The target is a DUF1937 domain-containing protein from Phaeobacter.

Target sequence: MLDLQTCALAFPGRPDWVWLRWYWGVTDLLRAGVMLDDVAVRERGRIACLATPYSDFPGGPVLAADYAAEWAGLLSGAGLLPLSPALSAFETGAASAEVGPVSRVAEVVVVPPIEGWRQSAEVWRAVCAGLGAMRPVYLLNGGA

Starting minibinder sequence: RSLKEHLRKMLRKMLAELTDPAARAEAERMMRYLEENLSEEDDEGMEALMERIFDFARRNMSEF

Computed backbone of the complex, before any changes:
Amino acid sequence: MLDLQTCALAFPGRPDWVWLRWYWGVTDLLRAGVMLDDVAVRERGRIACLATPYSDFPGGPVLAADYAAEWAGLLSGAGLLPLSPALSAFETGAASAEVGPVSRVAEVVVVPPIEGWRQSAEVWRAVCAGLGAMRPVYLLNGGA
Amino acid sequence: RSLKEHLRKMLRKMLAELTDPAARAEAERMMRYLEENLSEEDDEGMEALMERIFDFARRNMSEF
Repeated sequence: MLDLQTCALAFPGRPDWVWLRWYWGVTDLLRAGVMLDDVAVRERGRIACLATPYSDFPGGPVLAADYAAEWAGLLSGAGLLPLSPALSAFETGAASAEVGPVSRVAEVVVVPPIEGWRQSAEVWRAVCAGLGAMRPVYLLNGGA
Repeated sequence: RSLKEHLRKMLRKMLAELTDPAARAEAERMMRYLEENLSEEDDEGMEALMERIFDFARRNMSEF
């Protein structure tokens, strides 16, 4: 008998947001179109995986790290405890961001509306890892 | 929590959004197949239906 965690092992290898919406969107774990303030009300004080583009970010690793740092500041200001795979990758000179270690300790996943997030392998892997571990995942709206 | 109940929930929500009669008929056929032909223990059958549902969704449903 398969369950949600078994199906998490069958996540598509590349971004498939229709699949994600229709498989996971019927759960309470995946929330889209939300503002950071809404997330903070629910998740204050929690360790957050900050899922942002890195290896395939069109602006390169320095700009990818700058966006990650900016959003880490915003999450921290809202009362979350952000951990950024992209910043860790940048600091170590890695070609890609490893999301596994962060995903094992993070209590929630936050995806900010950074250009190219839908196509990002690191964002996709972080989202899948979070959902597979039954953690809430928030896709932030780009609004203001 | 079972995969069968989860797929039922997915198809029900898809049917709530679909308006095209042909797409609705296909989703209804998948729902009948799920209910009438698959047991909770048939992991291969359940996975095959899940792939069929996602191929359908890519053709007929929207993303976020």

All structures and outcomes described here were predicted by a model, and none was measured in an experiment.

## Trial 1: Glu63→Gly

With Glu63→Gly, in the binder's C-terminal loop, computed binding went up sharply from the starting design. The glutamate had rested against target Trp17 and Val18, with a backbone hydrogen bond to Arg21 and a salt bridge to Arg118. Glycine only grazed the target, while elsewhere binder Met50 reached target Cys7 and binder Leu3 lost its backbone hydrogen bond to target Leu2.

These contacts do not explain the gain. Perhaps glycine's flexible backbone let the tail settle with less strain. This variant became the reference, the design on which further mutations were made and against which they were judged.

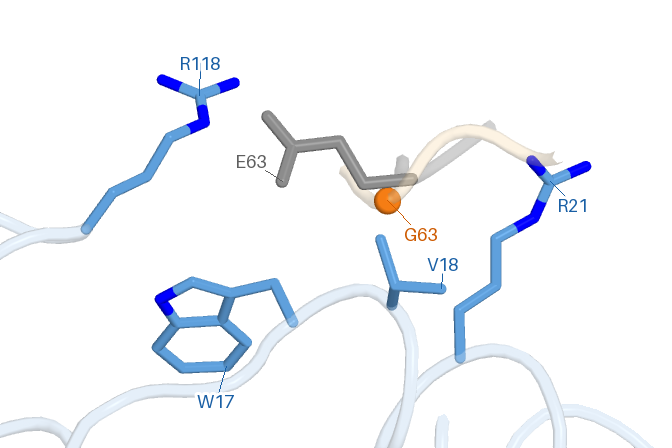
Glu63→Gly beside target Trp17, Val18, Arg21 and Arg118, with the old side chain in gray, the new one in orange and target residues in blue. The close-ups each come from a single predicted structure, whose polar contacts are dashed; the text goes by what most predictions agree on, which may be fewer bonds.

## Trial 2: Ser62→Glu

Ser62→Glu, in the same loop, left computed binding about level, and the reference stood. Glutamate kept the backbone hydrogen bonds with target Arg21 and Trp22 but lost serine's additional hydrogen bond to Arg21. The backbone may matter more here than the side chain.

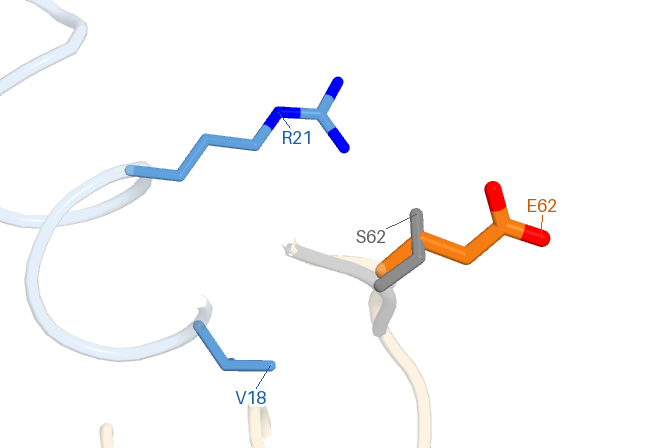
Ser62→Glu with target Val18 and Arg21.

## Trial 3: His6→Met

Computed binding went down steeply with His6→Met, in helix 1, and the mutation was dropped. Histidine had lain against target Leu4 and Tyr23 and hydrogen-bonded to the Tyr23 backbone. Methionine touched target Leu4 and Val26 but could not supply that bond. Binder Met10 also lost contact with target Tyr23 and Val26, and binder Lys13 with Val26, suggesting that histidine helped position this stretch of helix.

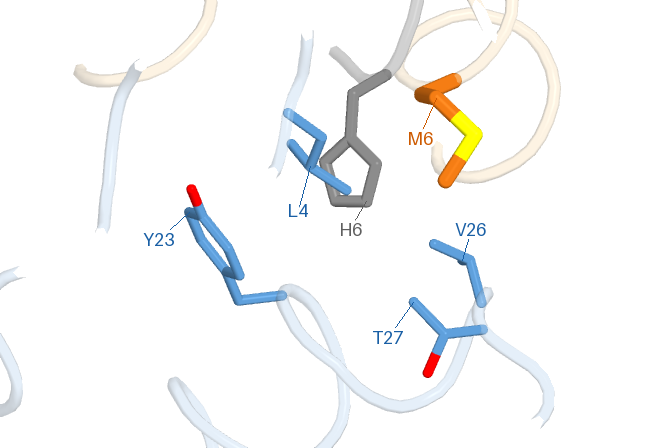
His6→Met among target Leu4, Tyr23, Val26 and Thr27.

## Trial 4: Phe64→Glu

Phe64→Glu, at the binder's last residue, sent computed binding far down. The phenyl ring had nestled among target Trp17, Leu20, Arg21, Leu30, Ala32 and Leu139, and the residue made a backbone hydrogen bond to Arg118. Glutamate merely brushed the target's Arg21 and Arg118, and binder Ser62 lost a hydrogen bond to that Arg21. Burying a carboxylate is costly, which probably kept it out of this largely nonpolar pocket. Phe64 stayed.

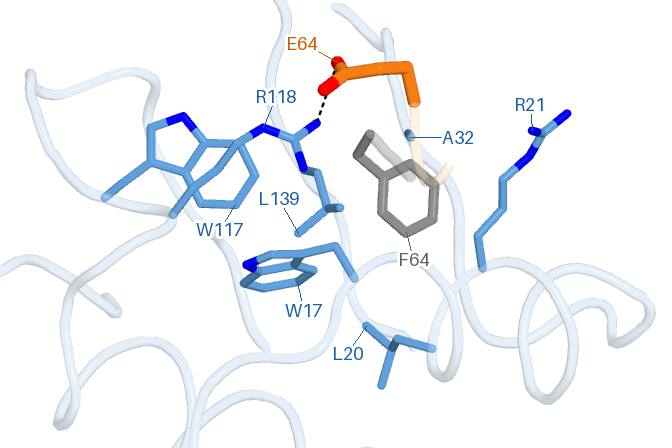
Phe64→Glu with target Trp17, Leu20, Arg21, Ala32, Trp117, Arg118 and Leu139.

## Trial 5: Met61→Arg

The loop mutation Met61→Arg brought a large drop in computed binding and was not kept. Methionine had leaned on target Trp22, where a flexible, nonpolar side chain suits the indole ring. The variant could not be placed reliably on the target, so its contacts are unknown, but a charged group may have been a poor substitute.

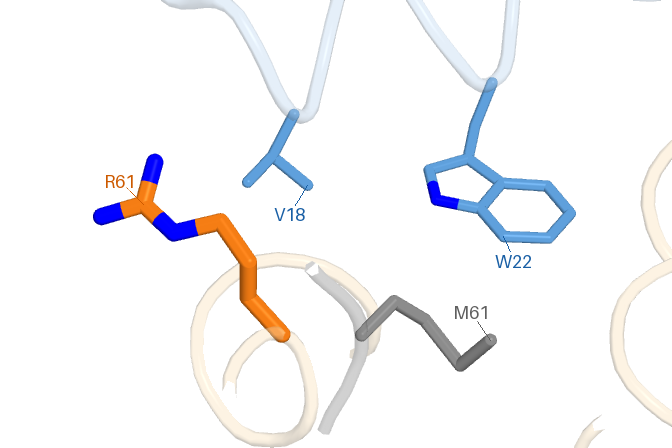
Met61→Arg, overlaid on the reference pose, with target Val18 and Trp22.

## Trial 6: Glu17→Trp

After Glu17→Trp, in helix 1, computed binding went down a long way. The binder's glutamate had formed a salt bridge with target Arg21 while lying against Trp22. No dependable binding arrangement emerged for the variant. Losing the charge pair and adding a bulky ring are both plausible causes, and the reference kept its glutamate.

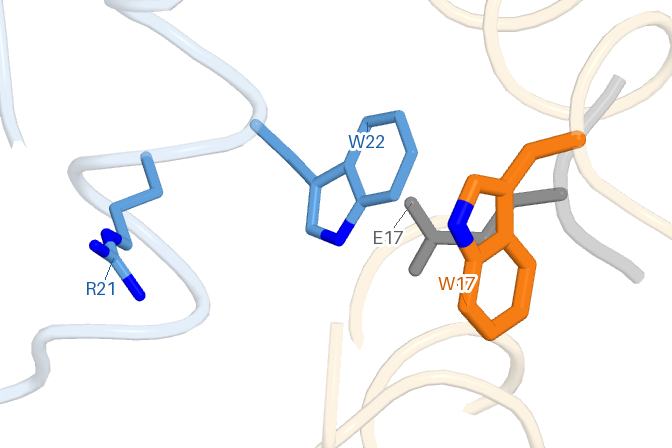
Binder Glu17→Trp near target Arg21 and Trp22.

## Trial 7: Glu40→Tyr

Glu40→Tyr, in the loop before helix 3, made little difference to computed binding and was set aside. Glutamate had touched target Met1, whereas tyrosine found no lasting partner, and binder Met50 slipped away from target Cys7. These contacts near the target's N-terminus apparently contributed little.

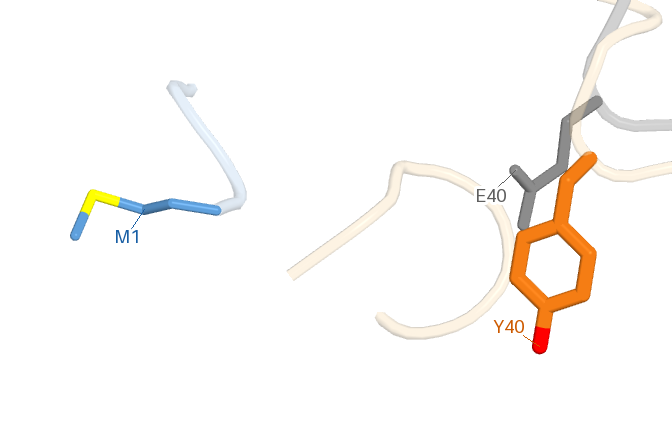
Glu40→Tyr with target Met1.

## Trial 8: His6→Glu + Met61→Lys

Together, His6→Glu + Met61→Lys drove computed binding sharply down, and neither was kept. In the reference, binder His6 met target Leu4 and Tyr23, and binder Met61 met target Trp22. The variant's placement was too uncertain to read new contacts. Both mutations brought charge to positions facing nonpolar side chains, but their effects cannot be separated.

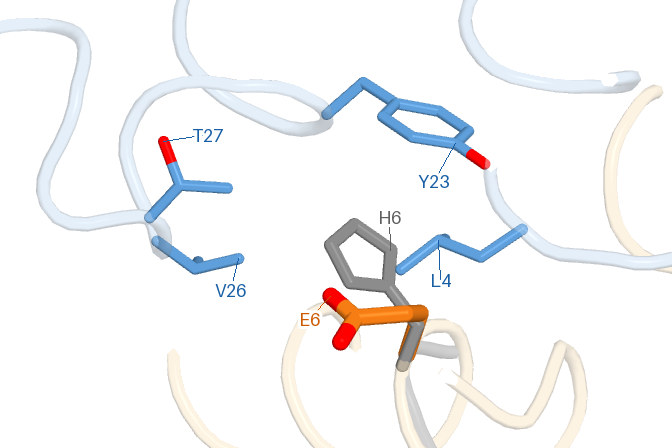
His6→Glu, overlaid on the reference pose, with target Leu4, Tyr23, Val26 and Thr27.

## Trial 9: Gly63→Pro

Computed binding went down with Gly63→Pro, so glycine remained. Proline sat against target Trp17 and Val18 and made a backbone hydrogen bond to Arg21, all residues that glycine had only skimmed. Like the original glutamate, it made fuller contact yet fared worse. This fits the idea that the loop benefits from backbone freedom, or simply from having no side chain here.

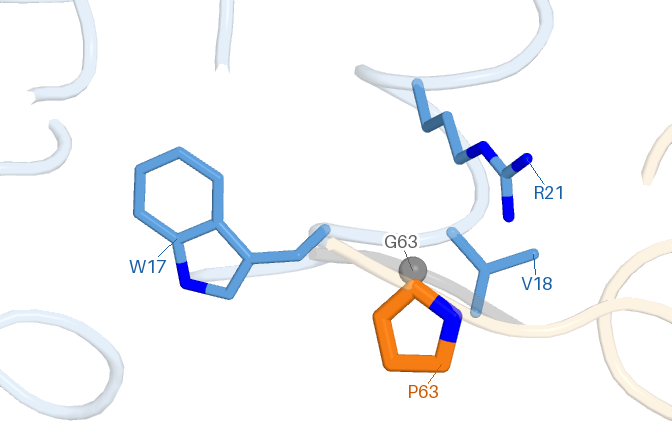
Gly63→Pro beside target Trp17, Val18 and Arg21.

## Trial 10: Met46→Leu + Arg58→His

The helix 3 pair Met46→Leu + Arg58→His moved computed binding up, and both entered the reference. Binder position 46 had no consistent target contact before or after. At position 58, arginine's salt bridge to target Asp16 gave way to a histidine that hydrogen-bonded to Asp16 and fitted against both it and Val18.

Elsewhere, binder Met50 reached target Leu9 and binder Gly63 gained a backbone hydrogen bond to target Arg21, while binder Leu3 and His6 lost contacts near the target's N-terminus. The compact ring may fit better than arginine, or leucine may steady the helix, but neither mutation was tested alone.

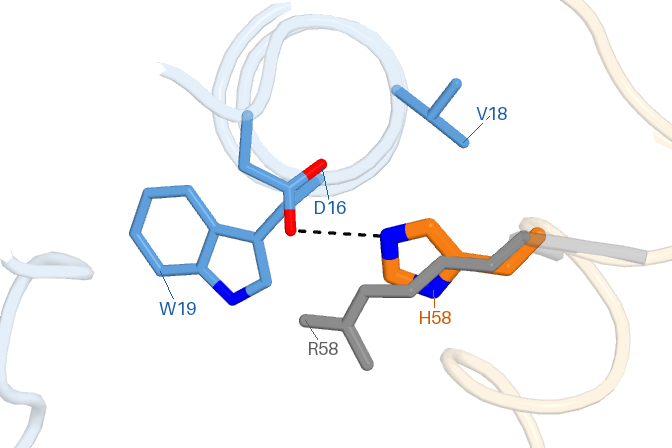
Arg58→His with target Asp16, Val18 and Trp19.

## Trial 11: Met10→Ile

With Met10→Ile, in helix 1, computed binding went up, and the variant became the reference. Methionine had contacted target Trp22, Tyr23 and Val26. Isoleucine kept Trp22 and Val26 but let go of Tyr23, and binder Phe54 now reached target Trp22. The shorter, branched side chain may have let the binder close more snugly around that tryptophan.

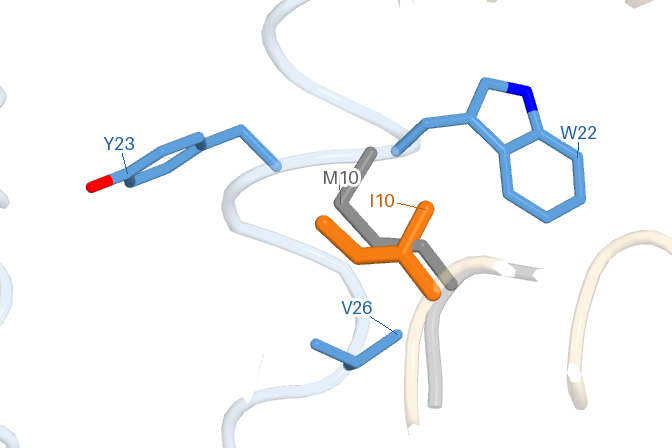
Met10→Ile among target Trp22, Tyr23 and Val26.

## Trial 12: Arg1→Ser

Computed binding held steady after Arg1→Ser, at the binder's N-terminus, so the reference was unchanged. Arginine had made only glancing contact with target Leu2 and Asp3, and serine did likewise with Met1 and Asp3. Neither length nor charge seemed important at this edge of the interface.

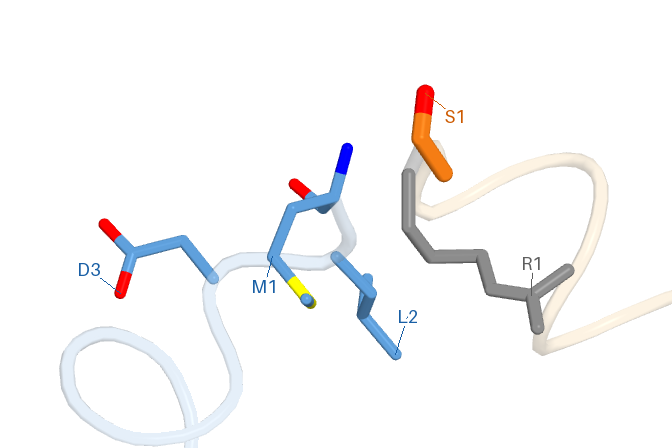
Binder Arg1→Ser near target Met1, Leu2 and Asp3.

## Trial 13: Met61→Pro

Met61→Pro pushed computed binding far down and was discarded. Proline gave up methionine's contact with target Trp22 and scarcely reached Val18. Hydrogen bonds from binder Ser62 to target Trp22 and from binder Lys13 to the target's Gly25 backbone also disappeared, although binder Ile10 gained target Tyr23. Taken with the arginine result, this suggests that methionine's fit against Trp22 mattered, and proline may also have distorted the loop.

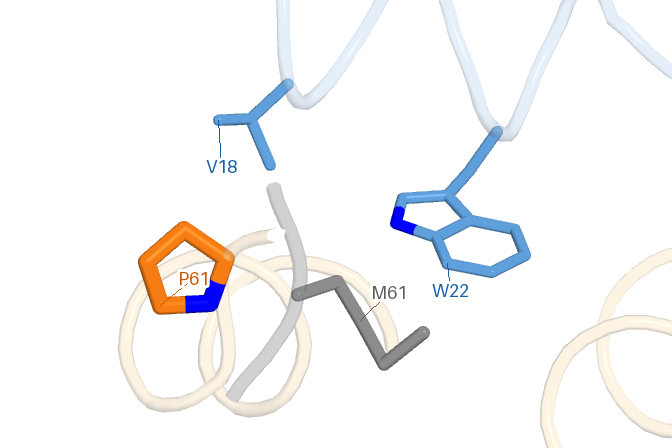
Met61→Pro with target Val18 and Trp22.

## Trial 14: Leu3→Phe

Leu3→Phe, early in helix 1, produced no clear change in computed binding and was not adopted. Leucine had lightly touched target Cys7, while the larger ring lay against target Leu2, Cys7 and Tyr23. Covering more nonpolar surface here brought no evident benefit, and the contacts do not show why.

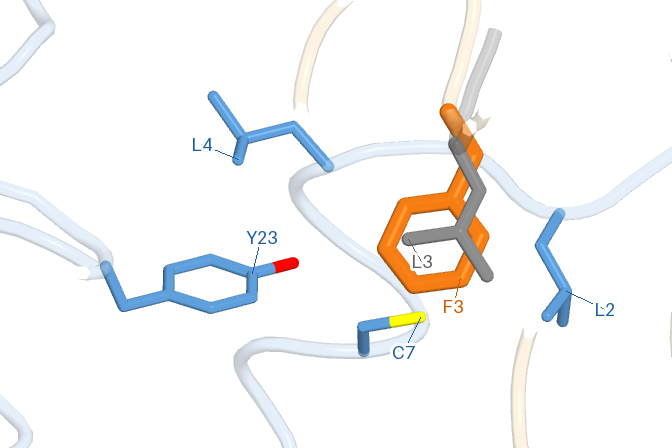
Binder Leu3→Phe with target Leu2, Leu4, Cys7 and Tyr23.

## Trial 15: Leu3→Met

With Leu3→Met, computed binding stayed about where it was, and leucine was retained. Methionine extended leucine's faint contact with target Cys7 to fuller ones with Leu2, Asp3 and Cys7. Binder Asp43 also met target Met1 and hydrogen-bonded to its backbone, while binder Lys13 lost its bond to target Gly25. Position 3 thus appeared tolerant of different nonpolar shapes.

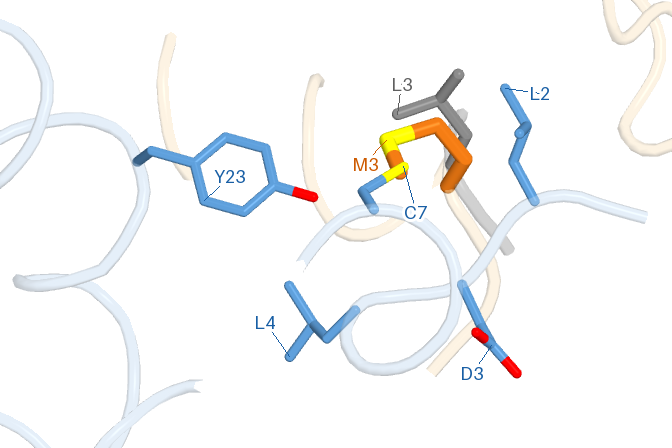
Binder Leu3→Met with target Leu2, Asp3, Leu4, Cys7 and Tyr23.

## Trial 16: Glu47→Arg

The charge reversal Glu47→Arg, in helix 3, left computed binding essentially unchanged and was not carried forward. Glutamate had just brushed target Cys7, and arginine stayed similarly loose beside Leu2 and Cys7. Neither formed a salt bridge with the target, which probably explains the indifference to charge.

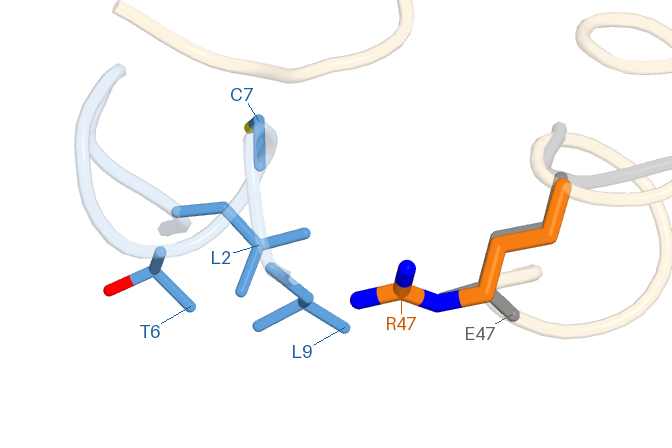
Glu47→Arg near target Leu2, Thr6, Cys7 and Leu9.

## Trial 17: His6→Ile + Gly63→Glu

Computed binding went down heavily with His6→Ile + Gly63→Glu, and the reference stood. Isoleucine contacted target Leu2 and Leu4 but lost histidine's contact and hydrogen bond with Tyr23, which binder Ile10 now touched. Glutamate kept the backbone hydrogen bond to target Arg21 and recovered the contacts with Trp17 and Val18 and the salt bridge to Arg118. Trials 1 and 3 suggest that both mutations could have hurt, though their shares are unknown.

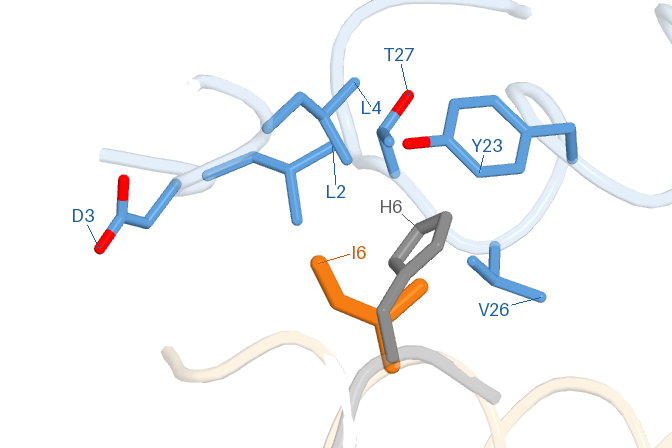
His6→Ile with target Leu2, Asp3, Leu4, Tyr23, Val26 and Thr27.

## The best design and what the target favors

The best design was the reference from trial 11, carrying Met10→Ile + Met46→Leu + Arg58→His + Glu63→Gly. Its computed binding was far above that of the starting design, and its interface was predicted with confidence.

Final sequence: RSLKEHLRKILRKMLAELTDPAARAEAERMMRYLEENLSEEDDEGLEALMERIFDFAHRNMSGF

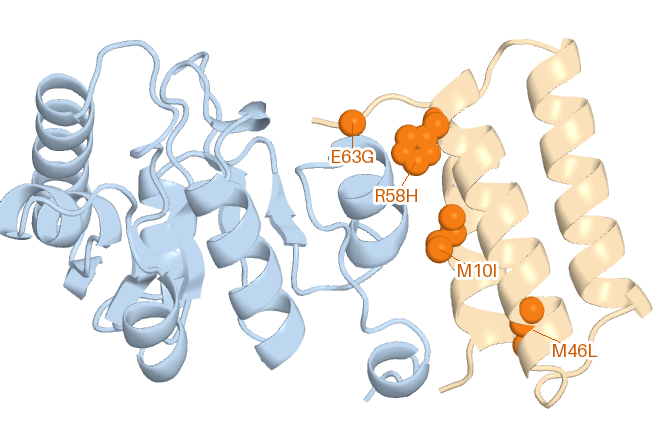
The whole final complex, with the target in pale blue, the binder in pale orange and side chains that differ from the start as orange spheres.

The predictions favor a binder that surrounds target Trp22 and neighboring Trp19, Tyr23 and Val26 with nonpolar surface. Binder Ile10, Met14, Met50, Phe54 and Met61 supplied it, helped by Lys9 and Lys13. Of these, only positions 10 and 61 were varied: isoleucine beat methionine at 10, and methionine far outdid arginine and proline at 61. In the tail, the predictions favor a large nonpolar ring at 64, for the pocket around target Trp17, Leu30, Ala32 and Leu139, preceded by glycine at 63.

Among polar residues, they favor binder His6, hydrogen-bonded to the target's Tyr23 backbone, and acidic Glu17, paired with target Arg21. Binder His58, beside target Asp16, is supported only in combination with Leu46.

The predictions argue against charge at binder positions 61 and 64, proline at 61 or 63, glutamate at 63, tryptophan at 17 and a purely nonpolar replacement for His6. The mutations tried at 1, 3, 40, 47 and 62 made little difference, and extra contacts alone were no guarantee of higher computed binding.